# A minibinder against a DUF from Eubacteriales

A histidine lies on a strand of the target, between a cluster of phenylalanines and a glutamate-bearing loop. The target is a domain of unknown function (DUF) from Eubacteriales, based on an E. rectale gene description, and the binder has 73 residues.

Target sequence: MEKAVDFTRLEKNIIEVIQEEQIKLGYRSELIRLYYPITSLNRFFHTDAAEKEMSELLAEFSKKTVQTLGGVEISNKGERFCIAIPPSGVDYVHEHTNGSEFIASFIETIGKHGCTIDELLQQFHRYSDHVHVERTTHGEFDYLVYFEDGVPDDYRYCITDEGCHLIYHRFTPEDYEDFQL

Starting binder: MRGKIEIYSEYGYAELYYNLDDKGLHVVVLLYAEPPKVFKFSKEVREIARKLAKKLGVELEYLLISFVDRGAP

In silico complex, binder last:
């Protein structure tokens, strides 16, 4: 009757968020708070839990990830949950996981004034022969870029060309599909 | 010079980190928003970053906006 809940998708997401933040802002051994609406958590867990059941799932998540995230603290206000990663979990990410070489190179490249789309695409092509590039005309962003085989990652990179700066937002495939444009 | 600006919007919450060096203003923004709101919020915070550089009389040398799919606090 009950399905086994897979906690690894949320754990991976938290680790990748911390890794990305550390590249952008530098490593610091400090508590990080991440906020998740219940709909996002249900997507990660493949559940349709209400607030009370989600609290119980997150308590189990905290126990199951103590070796990596260091015993996260869970709180909520209604259907908006806060996951607080202690300094030991942030330290774990820095010391024991290897962030993507691609995302580090990508961030270094895209942030600079004058970065062109061609220069940015060169970063994708340095890490894969299987890069999807699509120019969009739908108005919210200009280019969709992703690795077709999911290596080094499976994020959807939505890039806006503002002339002097390129702006990116990356999404999991599931979240990208929710946009449908 | 270094600093942090917290931005509260109808679209979400953002933390704008900045520092100033001899090349200009360097800005990193973390957006906490639901995916459908990200692009409008991003446009709003880009304008805040540009206005900050203009107020300081410097070039916006580095601008990075990162989406965190988390909703507002």
């Amino acid at each position: 009757m009950e399905k086994a809940v897979d906690f690894t998708r949320l754990e991976k997401n938290i680790i990748e968020v911390i890794q990305e933040e550390q590249i952008k802002l530098g490593y610091r051994s400090e508590l990080i708070r991440l906020y998740y609406p219940i709909t996002s958590l249900n997507r990660f867990f493949h559940t349709d839990a209400a607030e009370k059941e989600m609290s119980e799932l997150l308590a189990e998540f905290s126990k199951k990830t103590v070796q990596t995230l260091g015993g996260v603290e869970i709180s909520n206000k209604g259907e908006r949950f806060c996951i607080a990663i202690p300094p030991s979990g942030v330290d774990y990410v820095h010391e024991h996981t290897n962030g993507s070489e691609f995302i580090a190179s990508f961030i270094e490249t895209i942030g600079k004034h004058g970065c062109t789309i061609d220069e940015l695409l060169q970063q994708f092509h340095r890490y894969s022969d299987h890069v999807h590039v699509e120019r969009t005309t739908h108005g919210e962003f200009d280019y969709l870029v992703y690795f077709e085989d999911g290596v080094p990652d499976d994020y959807r990179y939505c890039i806006t060309d503002e002339g002097c700066h390129l702006i990116y937002h990356r999404f999991t495939p599931e979240d990208y599909e929710d946009f449908q444009l | 010079m270094r600093g942090k600006i917290e931005i509260y919007s109808e679209y979400g919450y953002a933390e704008l980190y900045y520092n100033l060096d001899d090349k200009g203003l360097h800005v990193v923004v973390l957006l906490y928003a639901e995916p459908p709101k990200v692009f409008k919020f991003s446009k709003e915070v880009r304008e805040i970053a540009r206005k900050l550089a203009k107020k300081l009389g410097v070039e916006l040398e580095y601008l990075l906006i990162s989406f965190v799919d988390r909703g507002a606090p």

All structures and effects here come from comparing computer-predicted interfaces, not from measurements.

That histidine is target H169. The binder's helix covers it and target F171, while the binder's fourth strand runs past target I167 and K24. Each step mutates the incumbent, the best design so far, and is compared with it. Target residues are marked as such; all others belong to the binder.

## The helix and the strands beside it

Q: What happens with L30F, P35D and P36T?

A: The design underperforms in silico and is dropped. Originally, strand residue L30 rests against target E21 and L25, and the helix prolines meet target F179. Polar replacements may suit that aromatic surface poorly, but the mutant cannot be placed reliably, so its contacts are unknown.

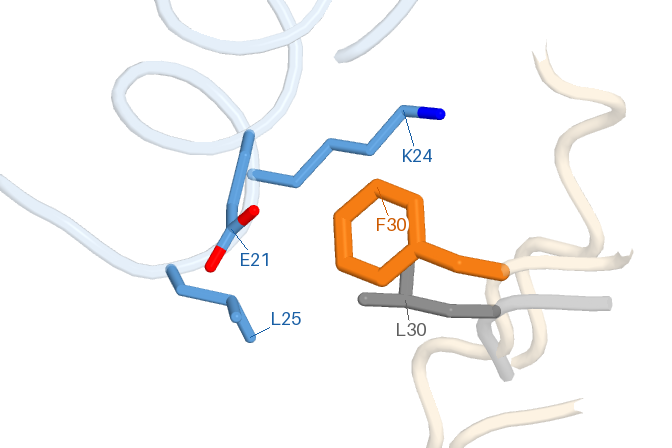
L30F near target E21, K24 and L25, with old side chains gray, new ones orange and target residues blue. Only one of the repeated predictions is pictured each time, with dashes for its possible hydrogen bonds; some don't hold up in repeat predictions, and the text doesn't count them.

Q: How do V38Q, L63H and I65K fare?

A: Predicted affinity is lower, and the starting design stays. V38 on the helix covers target H169 and F171, while L63 and I65 on the fourth strand cover target I167. Making these hydrophobic contacts polar is plausibly costly, though again no dependable pose emerges.

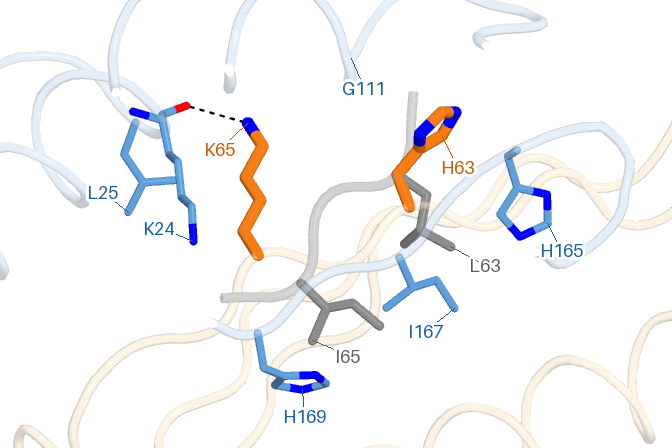
L63H and I65K near target H165, I167 and H169.

Q: What about K23E, V68I and A72V?

A: The modelled interface improves greatly, making this the incumbent. V68 only grazes target V17, whereas the longer I68 lies against target E21 and K24. In the tail, V72 trades a backbone hydrogen bond to target R80 for packing; loop position 23 has no lasting contact either way. The binder shifts, and E34 and K40 form salt bridges with target R80 and E140, respectively. No single mutation can take the credit.

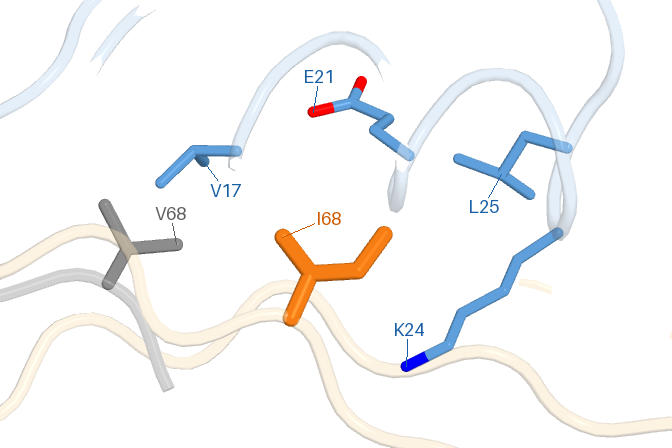
V68I near target V17, E21 and K24, with the old binder overlaid on the new pose.

Q: What follows from I68V with D69E?

A: Predicted affinity is essentially unchanged, so neither is kept. On the fourth strand, valine still reaches target E21 and K24, and glutamate preserves the aspartate's hydrogen bond to target H169. This pose apparently tolerates the conservative pair.

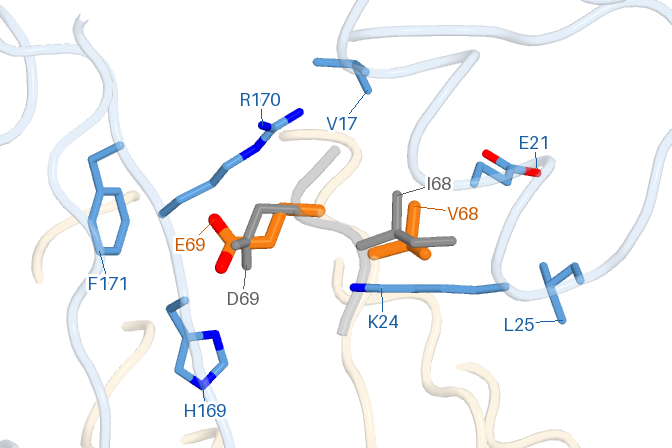
I68V and D69E near target E21, K24 and H169.

## The helix face and its neighbors

Q: What do L30F, L31F and V38A do?

A: They are predicted to destabilize the complex severely and are discarded. The third-strand phenylalanines reach target L25 and H169, which the leucines only brush. However, A38 loses valine's contact with target H169 and F171, and S42 loses its hydrogen bond to target H169. The added bulk may disturb the helix's seating, or alanine may leave a gap.

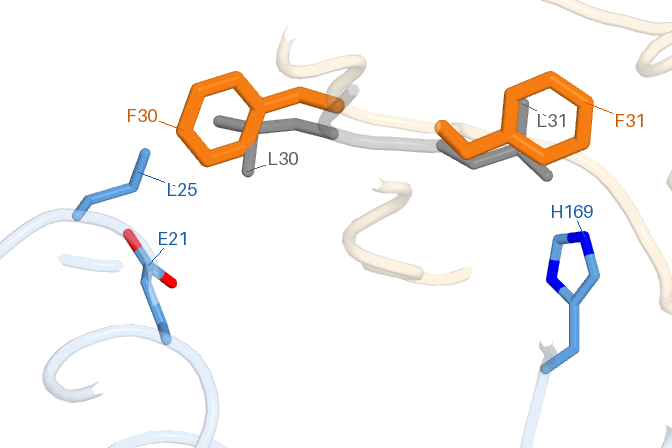
L30F and L31F near target E21, L25 and H169.

Q: How do P35Y and P73R compare?

A: The pair outperforms the incumbent in silico and is carried forward. At the start of the helix, proline touches target F179; tyrosine extends across target P37, D175, D178 and F179 and hydrogen-bonds to target D175. The tail's R73 lies on target Y35, as proline did. A ring with a hydroxyl plausibly suits this aromatic, acidic patch, but its effect is not isolated.

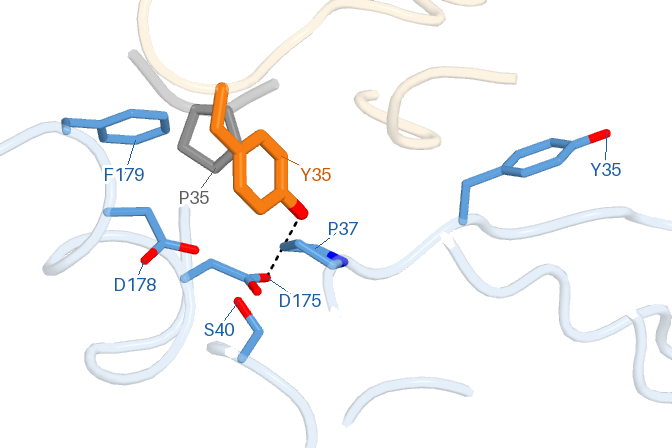
P35Y near target P37, D175, D178 and F179.

Q: What comes of R46Y and F67E?

A: The combination is computed to be unfavorable and is set aside. Tyrosine on the helix still contacts target E162 and I167 but cannot replace arginine's salt bridge to the glutamate. Strand residue 67 leaves target I167 and H169 for target F171 as the pose moves. Lost charge pairing and lost hydrophobic cover could both contribute.

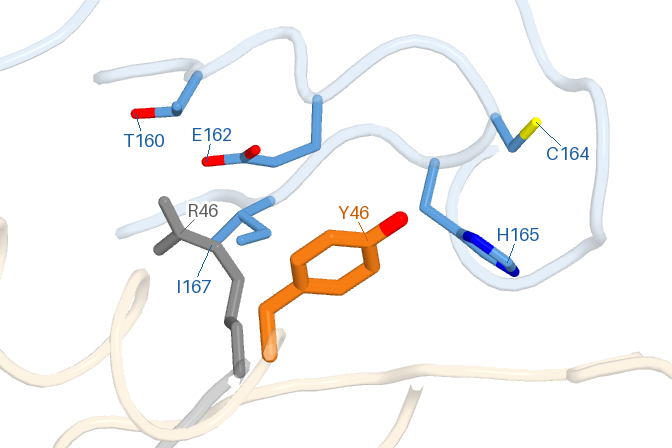
R46Y near target E162, H165 and I167.

Q: What is the effect of Y32M, F39H and I68D?

A: The modelled interface deteriorates sharply, so the incumbent holds. F39 on the helix nestles among target E140, F141, C158, H169, F171 and F179; histidine instead hydrogen-bonds to target E162 in a shifted pose. On the strands, M32 lets go of target Y35, and D68 abandons target E21, K24 and L25. Polar groups probably substitute poorly for this packing.

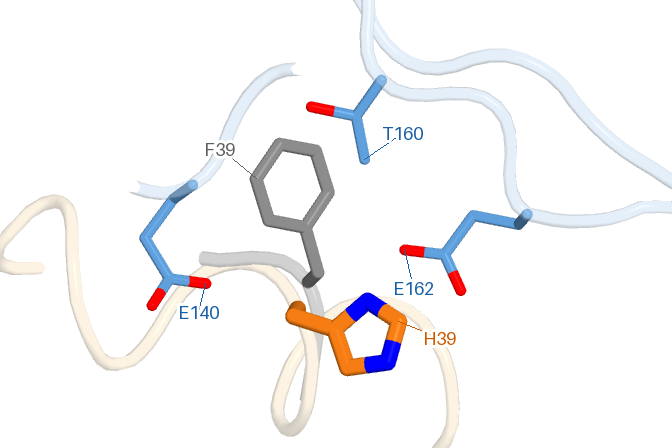
F39H near target E140, T160 and E162, with the old binder overlaid on the new pose.

Q: And Y32F, E61K and F67Y?

A: Predicted affinity is much lower, and none is retained. F32 loses contact with target Y35, while Y67 gives up target I167 and the backbone hydrogen bond to target K24. Loop residue K61 still bonds to target H113 through its backbone. The binder moves, suggesting that even small aromatic changes may alter its seating.

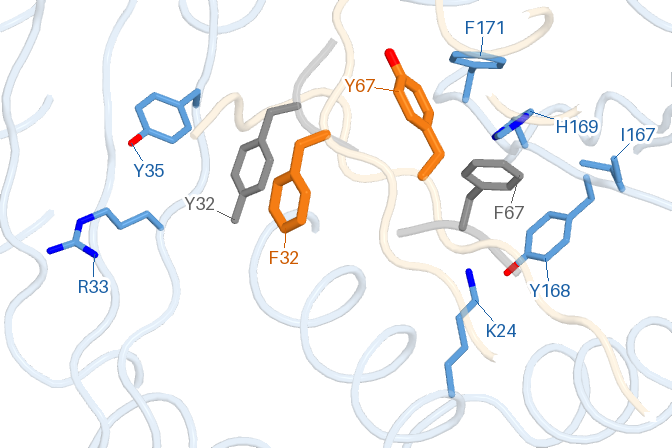
F67Y and Y32F near target K24, Y35, H169 and F171.

## The polar contacts and the rim

Q: What results from R50A and D69M?

A: This step underperforms badly in silico and is rejected. Alanine removes the helix's salt bridge from R50 to target E162. Methionine loses the strand aspartate's hydrogen bond to target H169 and finds no stable partner. Either polar loss could explain the decline.

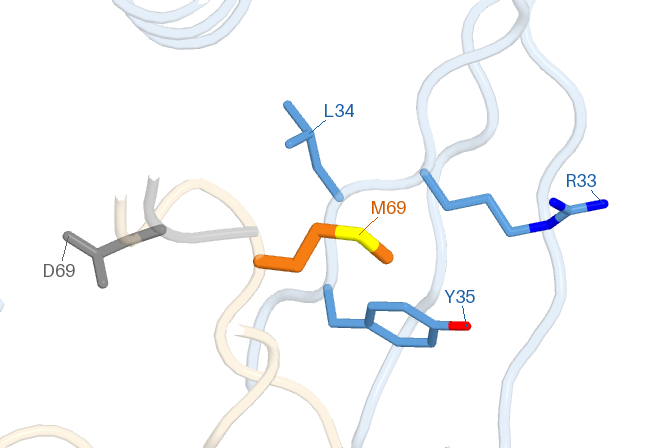
D69M near target R33, L34 and Y35, with the old binder overlaid on the new pose.

Q: How about V28M, Y35F and R70K?

A: Together they are predicted to destabilize the complex, and the incumbent remains. Strand residue M28 keeps target L25 but loses target K24. F35 contacts target F171, Y176 and F179, without tyrosine's hydrogen bond. In the tail, K70 preserves the salt bridge to target E21 but not arginine's packing on target I32 and L34. The cost may be shared.

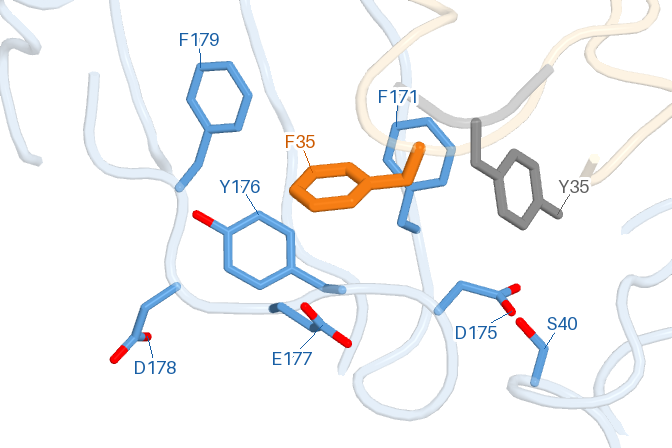
Y35F near target F171, D175, Y176 and F179.

Q: What do Y32Q and Y35E bring?

A: The step is computed to be roughly neutral and is not adopted. Q32 still lies against target Y35. E35 loses tyrosine's hold on the patch around target D175, while L30 gains contact with target E21 and L25. The contacts do not clearly explain the tie, but the binder's Y35 appears dispensable here.

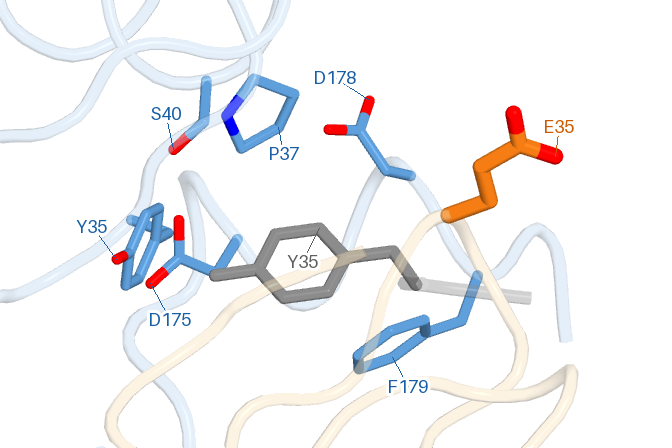
Y35E near target P37, D175, D178 and F179.

Q: Where do L30F, Y32A and V38F lead?

A: Predicted affinity falls, so they are left behind. F30 reaches target L25, and A32 still touches target Y35. F38 adds target H169 to valine's contacts, but neighboring F39 loses that histidine and K40 loses its salt bridge. The larger ring may crowd the helix face.

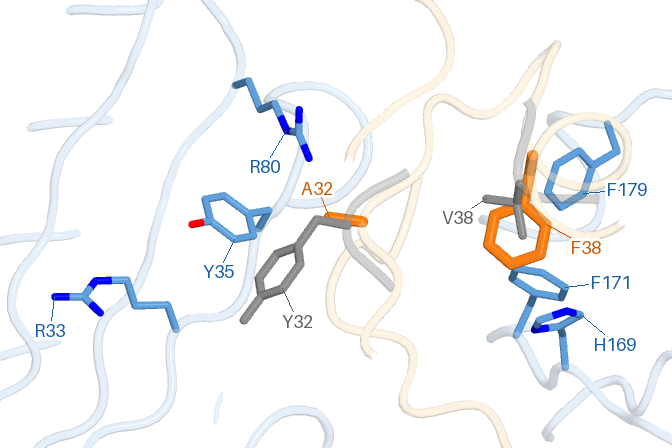
V38F and Y32A near target Y35, H169, F171 and F179.

Q: What happens with Y35W and L63I?

A: The design ties in silico, leaving the incumbent in place. Tryptophan covers tyrosine's patch plus target F171 and hydrogen-bonds to target D178 instead of D175. I63 retains the backbone bond to target H165. Similar chemistry seems to do a similar job.

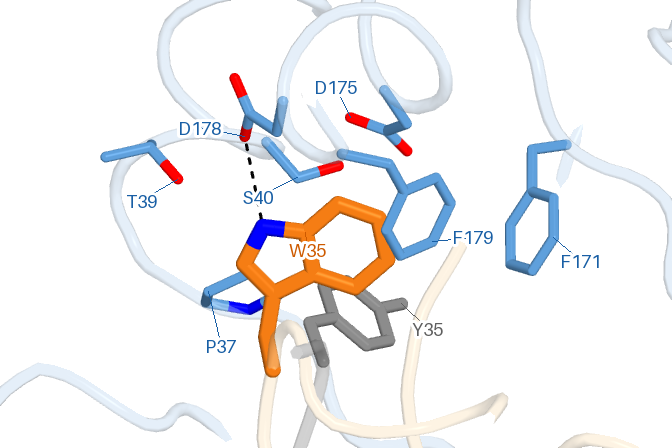
Y35W near target F171, D175, D178 and F179.

## Around target H169 and along the fourth strand

Q: How do L31E and F39L perform?

A: They are computed to be strongly unfavorable and are dropped. E31 gains a hydrogen bond to target H169, which leucine only skims, but S42 loses its own. L39 no longer reaches target C158 or F179. The glutamate may compete with the serine, and leucine may underfill the aromatic pocket.

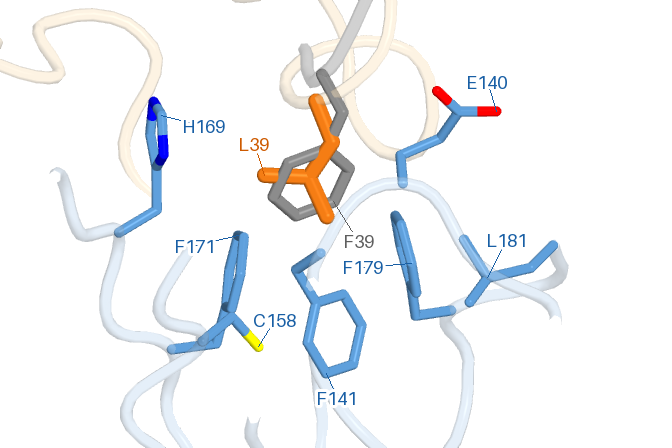
F39L near target F141, C158, F171 and F179.

Q: What about L63R with S66A?

A: The modelled interface deteriorates markedly, and neither is kept. R63 loses the backbone bond to target H165. A66, lacking serine's hydroxyl, gives up the hydrogen bond to target K24 and sits against target H169 in an altered pose. These bonds may help align the strand.

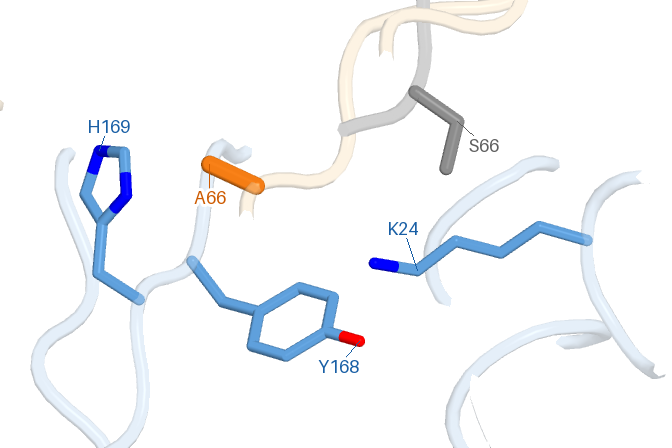
S66A near target K24, Y168 and H169, with the old binder overlaid on the new pose.

Q: What follows from S42D and F67M?

A: Predicted affinity drops steeply, so the incumbent stands. D42 on the helix keeps serine's hydrogen bond to target H169. M67 also touches that histidine but loses target I167 and the backbone bond to target K24. A flexible chain may brace the strand less well than a ring, though the added charge could also hurt.

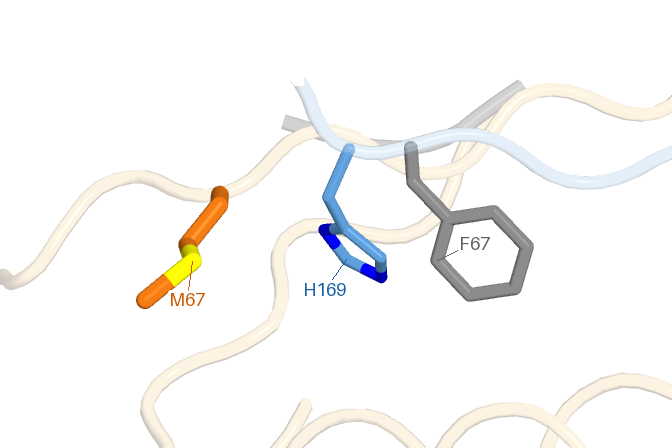
F67M near target H169, with the old binder overlaid on the new pose.

Q: What do E61I and I65V do?

A: They are predicted to destabilize the complex greatly and are discarded. I61 loses the loop's backbone bond to target H113 and hardly reaches it. V65 packs against target I167, which isoleucine only grazes, but the binder shifts and E34 parts from target R80. That repositioning may outweigh the local gain.

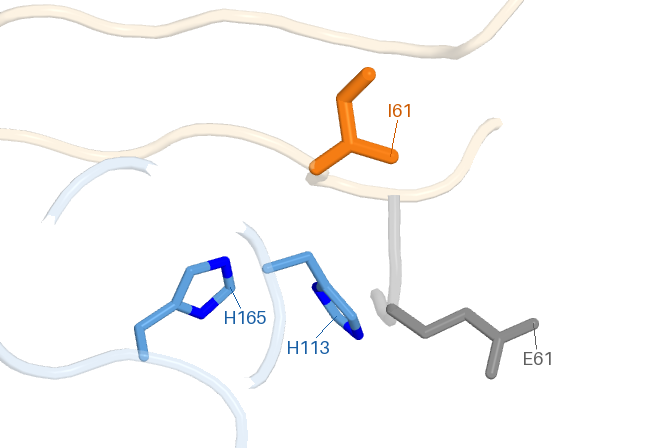
E61I near target H113 and H165, with the old binder overlaid on the new pose.

## What this target wants

The best design comes from step 6 and carries K23E, P35Y, V68I, A72V and P73R. It far outperforms the start in silico, with a confidently predicted interface.

Final binder: MRGKIEIYSEYGYAELYYNLDDEGLHVVVLLYAEYPKVFKFSKEVREIARKLAKKLGVELEYLLISFIDRGVR

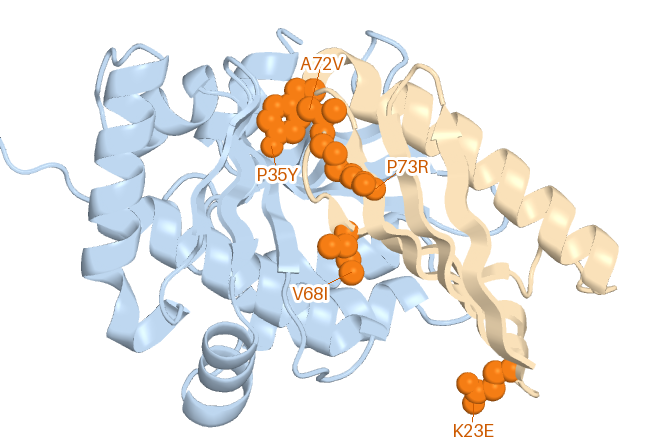
The final complex, with the target pale blue, the binder pale orange and side chains differing from the start as orange spheres.

Because the mutations come in groups, preferences at single positions are inferences. The predictions favor a hydrophobic center: F39 in the pocket by target F141 and F171, a compact V38 beside it, F67 over target I167 and H169, and isoleucine or valine at 68 against target E21 and K24.

Around it, they favor matched polar groups: S42 and an acid at 69 for target H169, S66 for target K24, and R46 and R50 for target E162. E34, K40 and R70 add salt bridges, while the backbone at 61 and 63 meets target H113 and H165. Position 35 is more permissive, with tyrosine, tryptophan and glutamate all appearing in comparable designs.

The predictions argue against shrinking F39, making the hydrophobic center polar, resizing V38, or removing the partners of target E162, H169 and K24. A new contact is a poor trade when it displaces these.